Researcher: The target is a tetratricopeptide repeat protein from Candidatus Microthrix sp.: TPDAVRAHSVSLNKIGDVYRAQGDWTQAEAAYQSSLNIRERLAEQLGTPEALRDHSISLNKLSELQDLVEPGS

The starting nanobody, numbered sequentially, is: QVQLVETGGGLVQAGGSLRLSCAASGNISDDYAMGWFRQAPGKQRELVAAILSGGYTKYADSVKGRFTISRDNTKGSVYLQMNSLKPEDTAVYYCAAVFTDEDAPPYEYWGRGTQVTVSS

In silico complex, binder last:
């Protein structure tokens, strides 16, 4: 269901947060990308403000992580 | 509180263009995902276009190539340029914003809507 799929994306973001706190940028990126892929599909399917919000949050997570990996590039 | 006000609606002939504007109270920067929704008589409200973090845009298939969403964070404004309008685009168009802080509730704010009527 969309609720279950969304819950999976939330768990992936939390996993990414844990890896980021541990300095494991590679695993953090993988988790965030997986969550982003789910949220992009949900936003396309549902077209709701909540799905758009989730999608936007995942985009931010990857952008912030990429700044940590390649600051100034 | 965020307040949203839409302008730019009206009557236009098929093939014509309109530009909708959504003025927001306060600073509507990257903290909000913003979008345009529409509701035609007898239909459910549907997403038309959205602008997300970093300027990432999304469009409904029915409007791709004809509509363009943009945001001016300096003015706190979101715009929808609507070209090659069709009678099927007739609807009330709503501006919406949703707070994107993951540690906060997903507060949603909606404008009152502006009528767009496309005549043949």
């Amino acid at each position: 269901t969309p609720d279950a799929v969304r819950a999976h994306s939330v768990s992936l973001n939390k996993i990414g947060d844990v890896y980021r706190a541990q300095g494991d940028w590679t695993q953090a990126e993988a988790a965030y990308q997986s969550s982003l892929n789910i949220r992009e599909r949900l936003a396309e399917q549902l077209g709701t403000p909540e799905a758009l919000r989730d999608h936007s949050i995942s985009l931010n997570k990857l952008s912030e992580l990429q700044d940590l990996v390649e600051p100034g590039s | 509180q965020v307040q949203l006000v839409e302008t730019g609606g009206g009557l236009v002939q098929a093939g014509g263009s309109l530009r909708l504007s959504c003025a927001a109270s306060g600073n509507i920067s990257d903290d909000y995902a913003m979008g345009w929704f529409r509701q035609a008589p007898g239909k459910q409200r549907e997403l038309v276009a959205a602008i997300l973090s970093g300027g990432y845009t999304k469009y409904a298939d029915s409007v791709k190539g004809r509509f363009t969403i943009s945001r001016d964070n300096t003015k706190g404004s979101v715009y929808l340029q609507m070209n090659s309008l069709k009678p099927e685009d007739t609807a009330v168009y709503y501006c919406a914003a949703v707070f994107t802080d993951e540690d906060a509730p997903p507060y949603e704010y909606w404008g009152r809507g502006t009528q767009v009527t496309v005549s043949s």

Modeller: All structures and binding effects here are computed predictions, not laboratory measurements.

Researcher: Can you tell me whether L52A+K58D+T100M improves or worsens binding?

Modeller: It is predicted to worsen it greatly, leaving no reliable pose. In the starting design, our baseline, CDR2 Leu52 rests against the target's Leu52, His55 and Leu59, Lys58 forms a salt bridge with target Glu44, and CDR3 Thr100 touches target Arg53. Alanine removes hydrophobic surface, aspartate may repel Glu44, and methionine needs more room, but their effects cannot be separated.

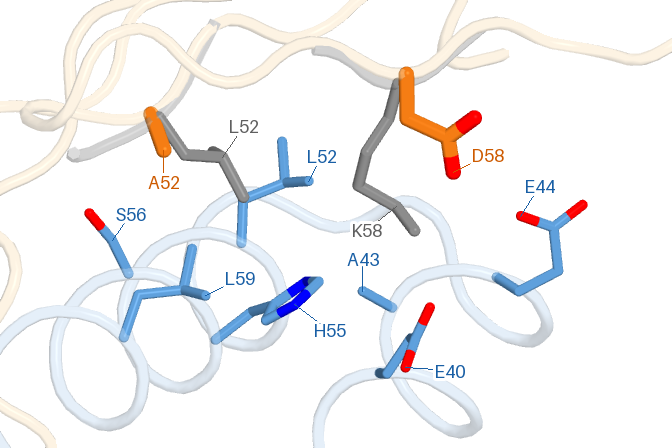
K58D and L52A are overlaid on the baseline's pose near target Glu44, Leu52, His55 and Leu59, with old side chains gray, new ones orange and target residues blue. Only one of the repeated predictions is pictured each time, with dashes for its possible hydrogen bonds; the text follows the consensus of the predictions, so the two can differ.

Researcher: Does P106N favour binding or disfavour it?

Modeller: Neither, the prediction suggests, so the baseline stays. Asparagine lies against target Arg53 as the CDR3 proline does, although binder Thr100 loses touch with that arginine. The proline ring seems dispensable.

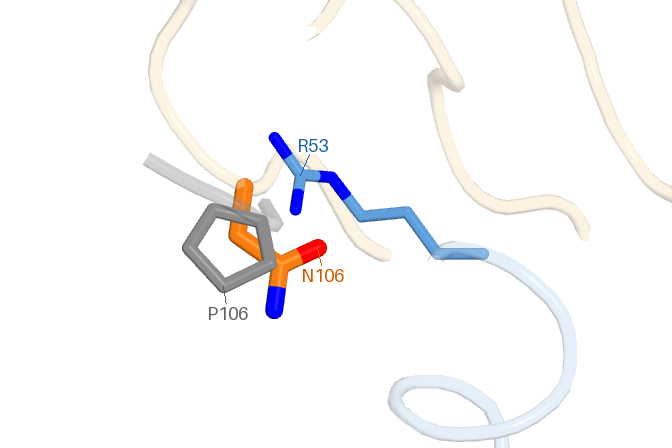
P106N is shown beside target Arg53.

Researcher: Does T100F render the binder less effective?

Modeller: Yes, far less in the prediction, with no dependable pose. The small threonine sits against target Arg53, and an aromatic ring probably cannot fit so close to that helix.

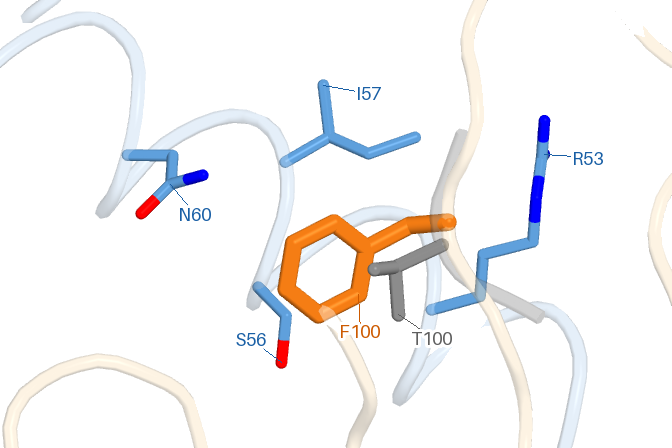
T100F is shown with target Arg53, Ser56, Ile57 and Asn60.

Researcher: Can you tell me whether V98G improves or worsens binding?

Modeller: It worsens predicted binding sharply, and the pose becomes uncertain. Val98 in CDR3 nestles against target Pro49 and Arg53. Glycine presumably leaves a gap there and may loosen the loop.

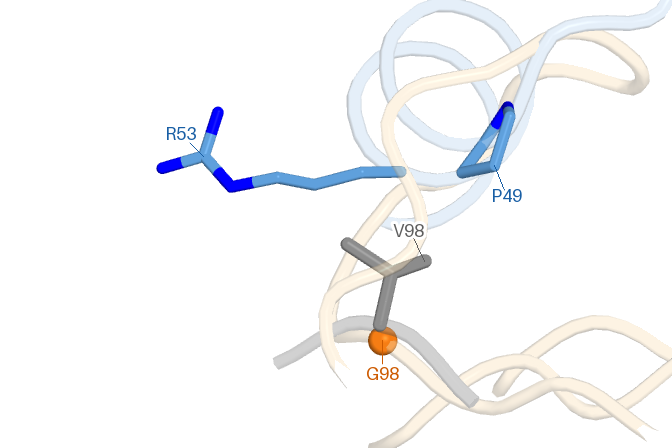
V98G is overlaid on the baseline's pose beside target Pro49 and Arg53.

Researcher: Does E108V favour binding or disfavour it?

Modeller: Neither, as modelled, and it is not kept. Valine takes over the CDR3 glutamate's contact with target Pro49, while binder Thr100 slips off target Arg53. The charge does not appear essential.

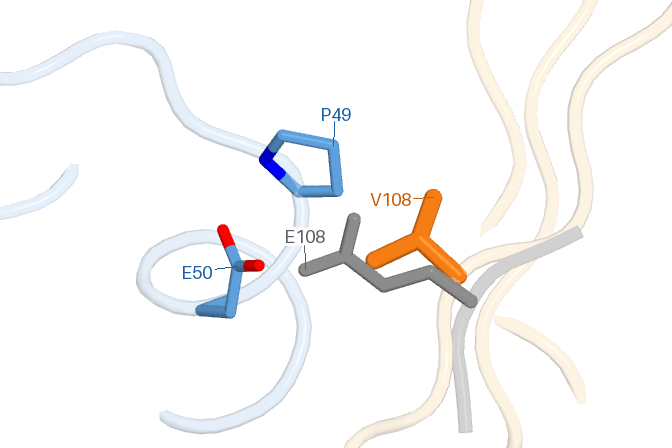
E108V is shown with target Pro49 and Glu50.

Researcher: Does F99G render the binder less effective?

Modeller: No, it is predicted to be about equally effective, so the baseline stands. This CDR3 position hydrogen-bonds to target Arg53 through its backbone, which glycine can also do. The salt bridge from binder Lys58 to target Glu44 disappears without evident cost.

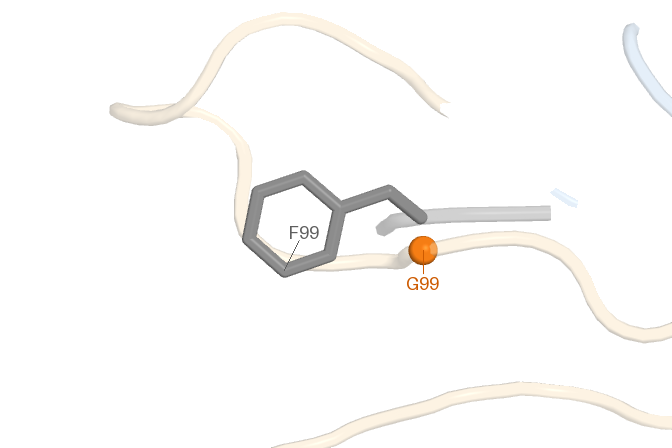
F99G is shown with no target residue close enough to draw.

Researcher: Can you tell me whether D101Q improves or worsens binding?

Modeller: It improves predicted binding and becomes the baseline. Glutamine retains the aspartate's backbone hydrogen bond to target Arg53, and neighbouring binder Glu102 gains a hydrogen bond to target Asn13. Removing a negative charge from this acidic stretch of CDR3 may let the loop settle more favourably.

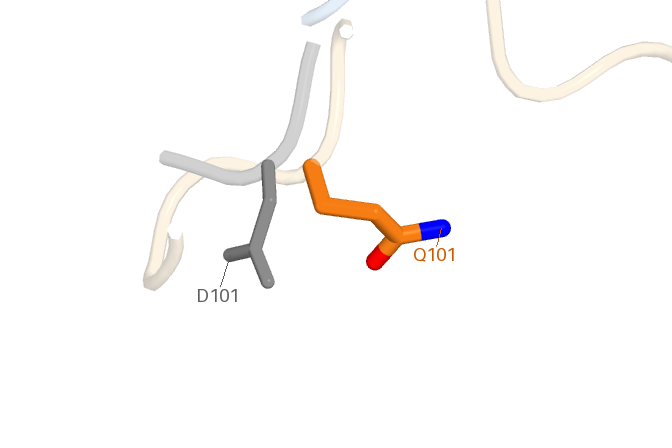
D101Q is shown with no target residue near enough to include.

Researcher: Does L52F favour binding or disfavour it?

Modeller: It strongly disfavours predicted binding, giving no trustworthy pose. The binder's leucine fits against target Leu52, His55 and Leu59. Phenylalanine is hydrophobic too, so its larger, flatter shape is the likely problem.

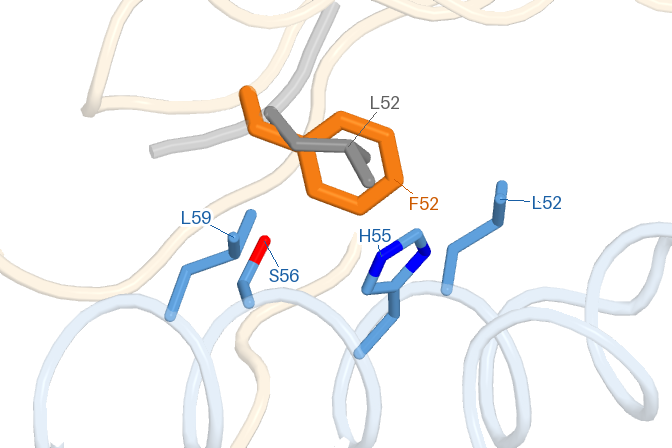
L52F is overlaid on the baseline's pose with target Leu52, His55, Ser56 and Leu59.

Researcher: Does S53D+Y56L+K58R render the binder less effective?

Modeller: Yes, the model finds it far less effective and cannot place it reliably. In the baseline's CDR2, Ser53 hydrogen-bonds to target Ser56 and Asn60, Tyr56 hydrogen-bonds to target Glu40 and covers His55 and Leu59, and Lys58 pairs with target Glu44. Aspartate may bury a charge, leucine lacks the hydroxyl, and arginine is bulkier, but none can be singled out.

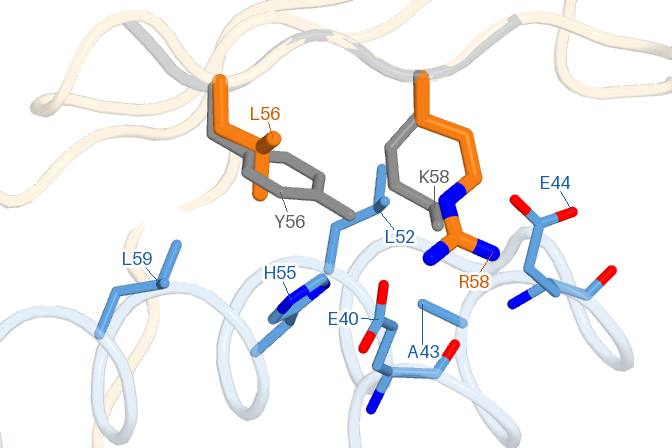
K58R and Y56L are overlaid on the baseline's pose near target Glu40, Glu44, His55 and Leu59.

Researcher: Can you tell me whether A33N+S53Y+T100W improves or worsens binding?

Modeller: It is computed to worsen it greatly, with no convincing pose. Ala33 in CDR1 only grazes target Leu52 and Ser56, while binder Ser53 and Thr100 both sit against that serine. Every replacement adds bulk, so crowding is plausible. Tryptophan echoes the result with T100F, though the other replacements may contribute.

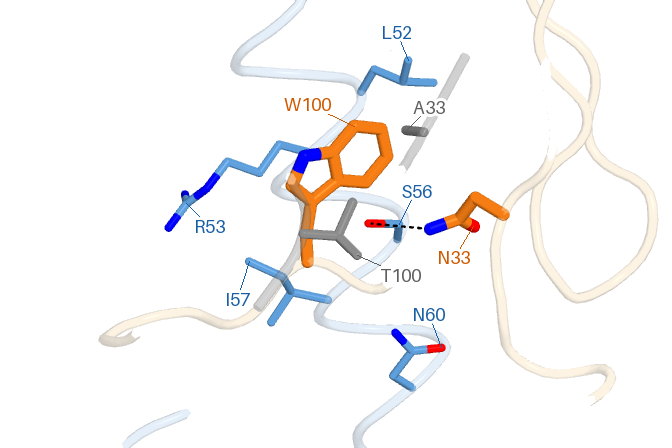
T100W and A33N are shown with target Leu52, Arg53, Ser56, Ile57 and Asn60.

Researcher: Does F99D favour binding or disfavour it?

Modeller: It disfavours binding in the prediction. The backbone bond to target Arg53 survives, but binder Glu102 loses its bond to target Asn13. Since glycine is tolerated here, the added negative charge in an acidic loop is a likelier cause than the missing ring.

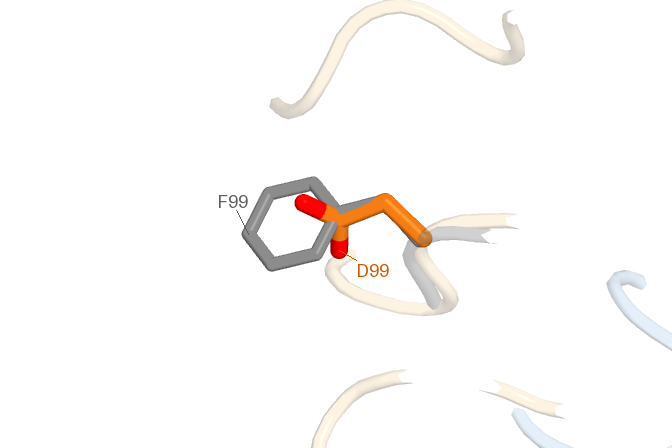
F99D is shown with no target residue within drawing range.

Researcher: Does Y56M render the binder less effective?

Modeller: No, predicted binding is about the same, and tyrosine stays. Methionine still touches target Leu59 but gives up His55 and the hydrogen bond to Glu40, and binder Leu52 also loses target Leu59. The contacts do not explain why these losses cost so little.

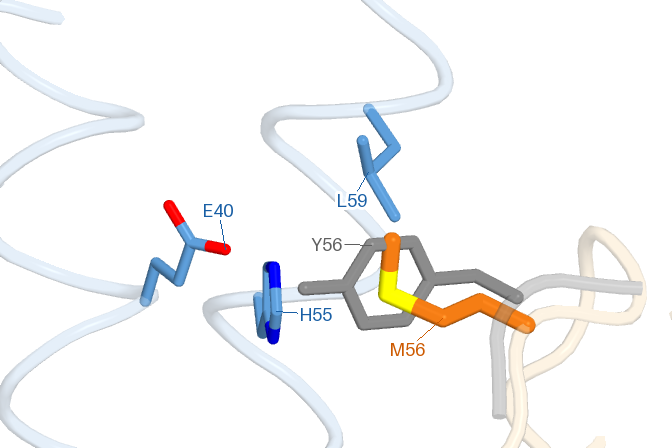
Y56M is shown with target Glu40, His55 and Leu59.

Researcher: Can you tell me whether A50G improves or worsens binding?

Modeller: It worsens modelled binding. The methyl group of CDR2 Ala50 meets target Leu52, whereas glycine makes no lasting contact. Binder Glu102 also loses its bond to target Asn13. Even this small piece of hydrophobic packing seems to matter.

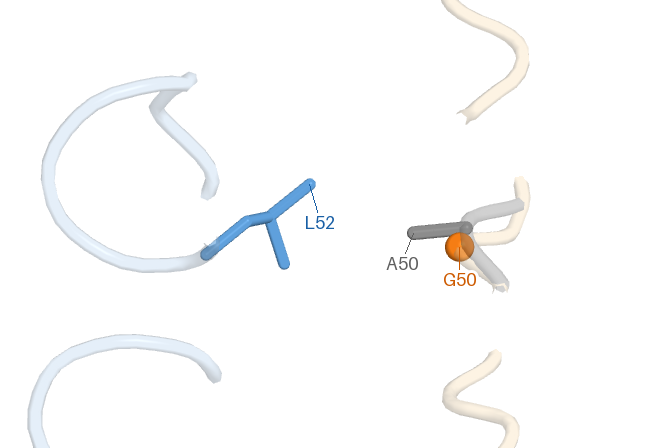
A50G is shown beside target Leu52.

Researcher: Does K58M favour binding or disfavour it?

Modeller: It favours predicted binding and joins D101Q in the baseline. Methionine keeps the lysine's contacts with target Ala43 and Leu52, and lies against Glu44 instead of forming a salt bridge. The gain comes despite a lost backbone bond from binder Ser53 to target Ser56. An uncharged, flexible chain probably suits this partly hydrophobic patch better.

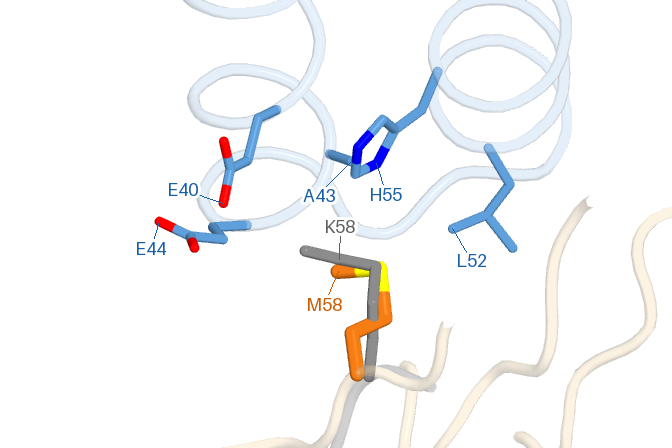
K58M is shown with target Glu40, Ala43, Glu44, Leu52 and His55.

Researcher: Does E108I render the binder less effective?

Modeller: Yes, it is predicted to be less effective. Isoleucine touches target Pro49 just as glutamate does, so the contacts offer no explanation. Valine is neutral on an earlier baseline, and neither variant suggests a reward for hydrophobicity here.

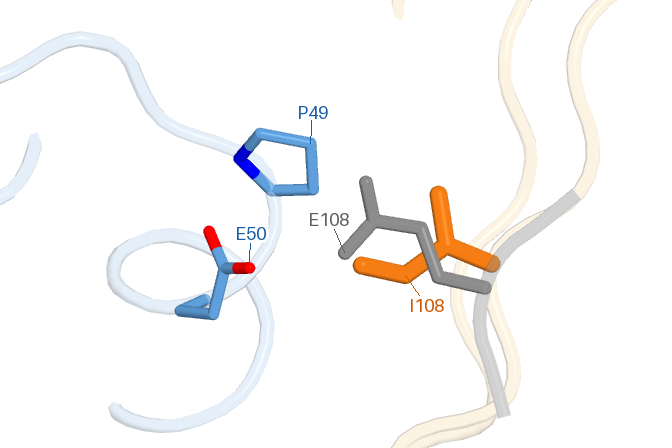
E108I is shown with target Pro49 and Glu50.

Researcher: Can you tell me whether M34V+G54L+F99S improves or worsens binding?

Modeller: It improves computed binding, and all three replacements enter the baseline. Leu54 in CDR2 reaches target Leu59, where glycine has no steady contact, although binder Leu52 lets go of that residue. Ser99 preserves the backbone bond to target Arg53, and CDR1 position 34 makes no stable target contact before or after. Binder Ser53 gains backbone-mediated hydrogen bonds with target Ser56, and binder Thr100 gains one with target Asn60. The new leucine contact is a plausible contributor, but no variant isolates it.

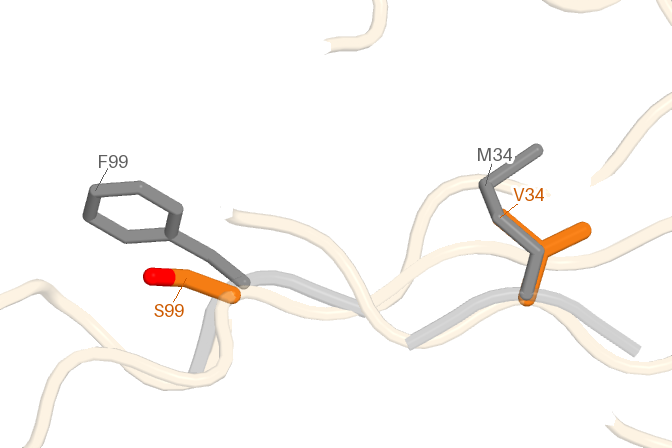
F99S and M34V are shown with no target residue close enough to draw.

Researcher: Does V98M favour binding or disfavour it?

Modeller: It heavily disfavours predicted binding, and no credible pose remains. Methionine is probably too long for valine's place against target Pro49 and Arg53. With glycine also faring badly, this site seems to need a close match in size.

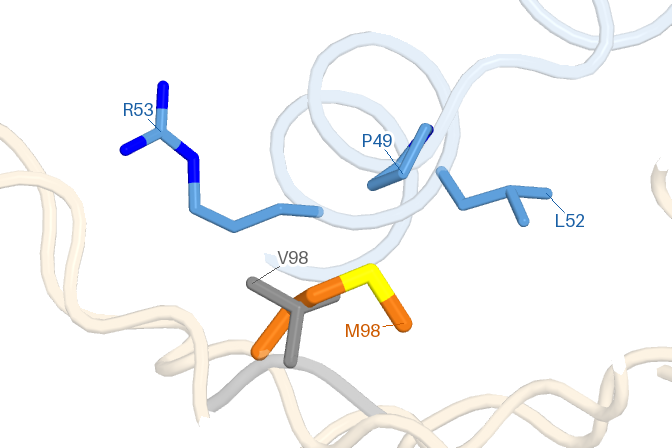
V98M is shown with target Pro49, Leu52 and Arg53.

Researcher: Which design is best overall?

Modeller: The one carrying M34V+G54L+K58M+F99S+D101Q, which has a confidently modelled interface and is predicted to bind far better than the start: QVQLVETGGGLVQAGGSLRLSCAASGNISDDYAVGWFRQAPGKQRELVAAILSLGYTMYADSVKGRFTISRDNTKGSVYLQMNSLKPEDTAVYYCAAVSTQEDAPPYEYWGRGTQVTVSS

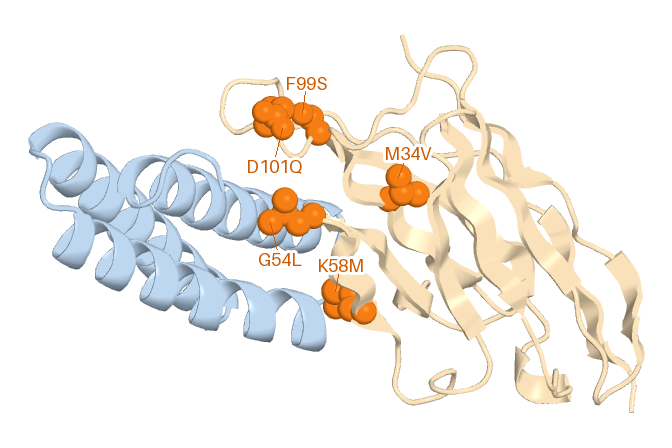
The final complex shows the target in pale blue, the binder in pale orange and the side chains that differ from the start as orange spheres.

Researcher: What does this target want from a binder?

Modeller: The predictions favour closely fitted hydrophobic side chains along the target's helices. Target Pro49 is covered by binder Val98 and framework Phe37 and Trp110. Target Leu52 is met by binder Leu47, Ala50, Leu52 and Met58, and target Leu59 by binder Leu54 and Tyr56.

Among polar contacts, the favoured design keeps small Ser53 and Thr100 against target Ser56 and Asn60, and holds target Arg53 through the CDR3 backbone, with uncharged residues at 99 and 101. Binder Glu102 reaches target Asn13 and Lys61. Binder positions 56, 106 and 108 tolerate some change, though the replacements tried bring no gain.

The predictions argue against glycine at binder positions 50 and 98, more bulk at 52, 98 or 100, aspartate at 99 and isoleucine at 108. At 58, they prefer methionine's packing to lysine's salt bridge.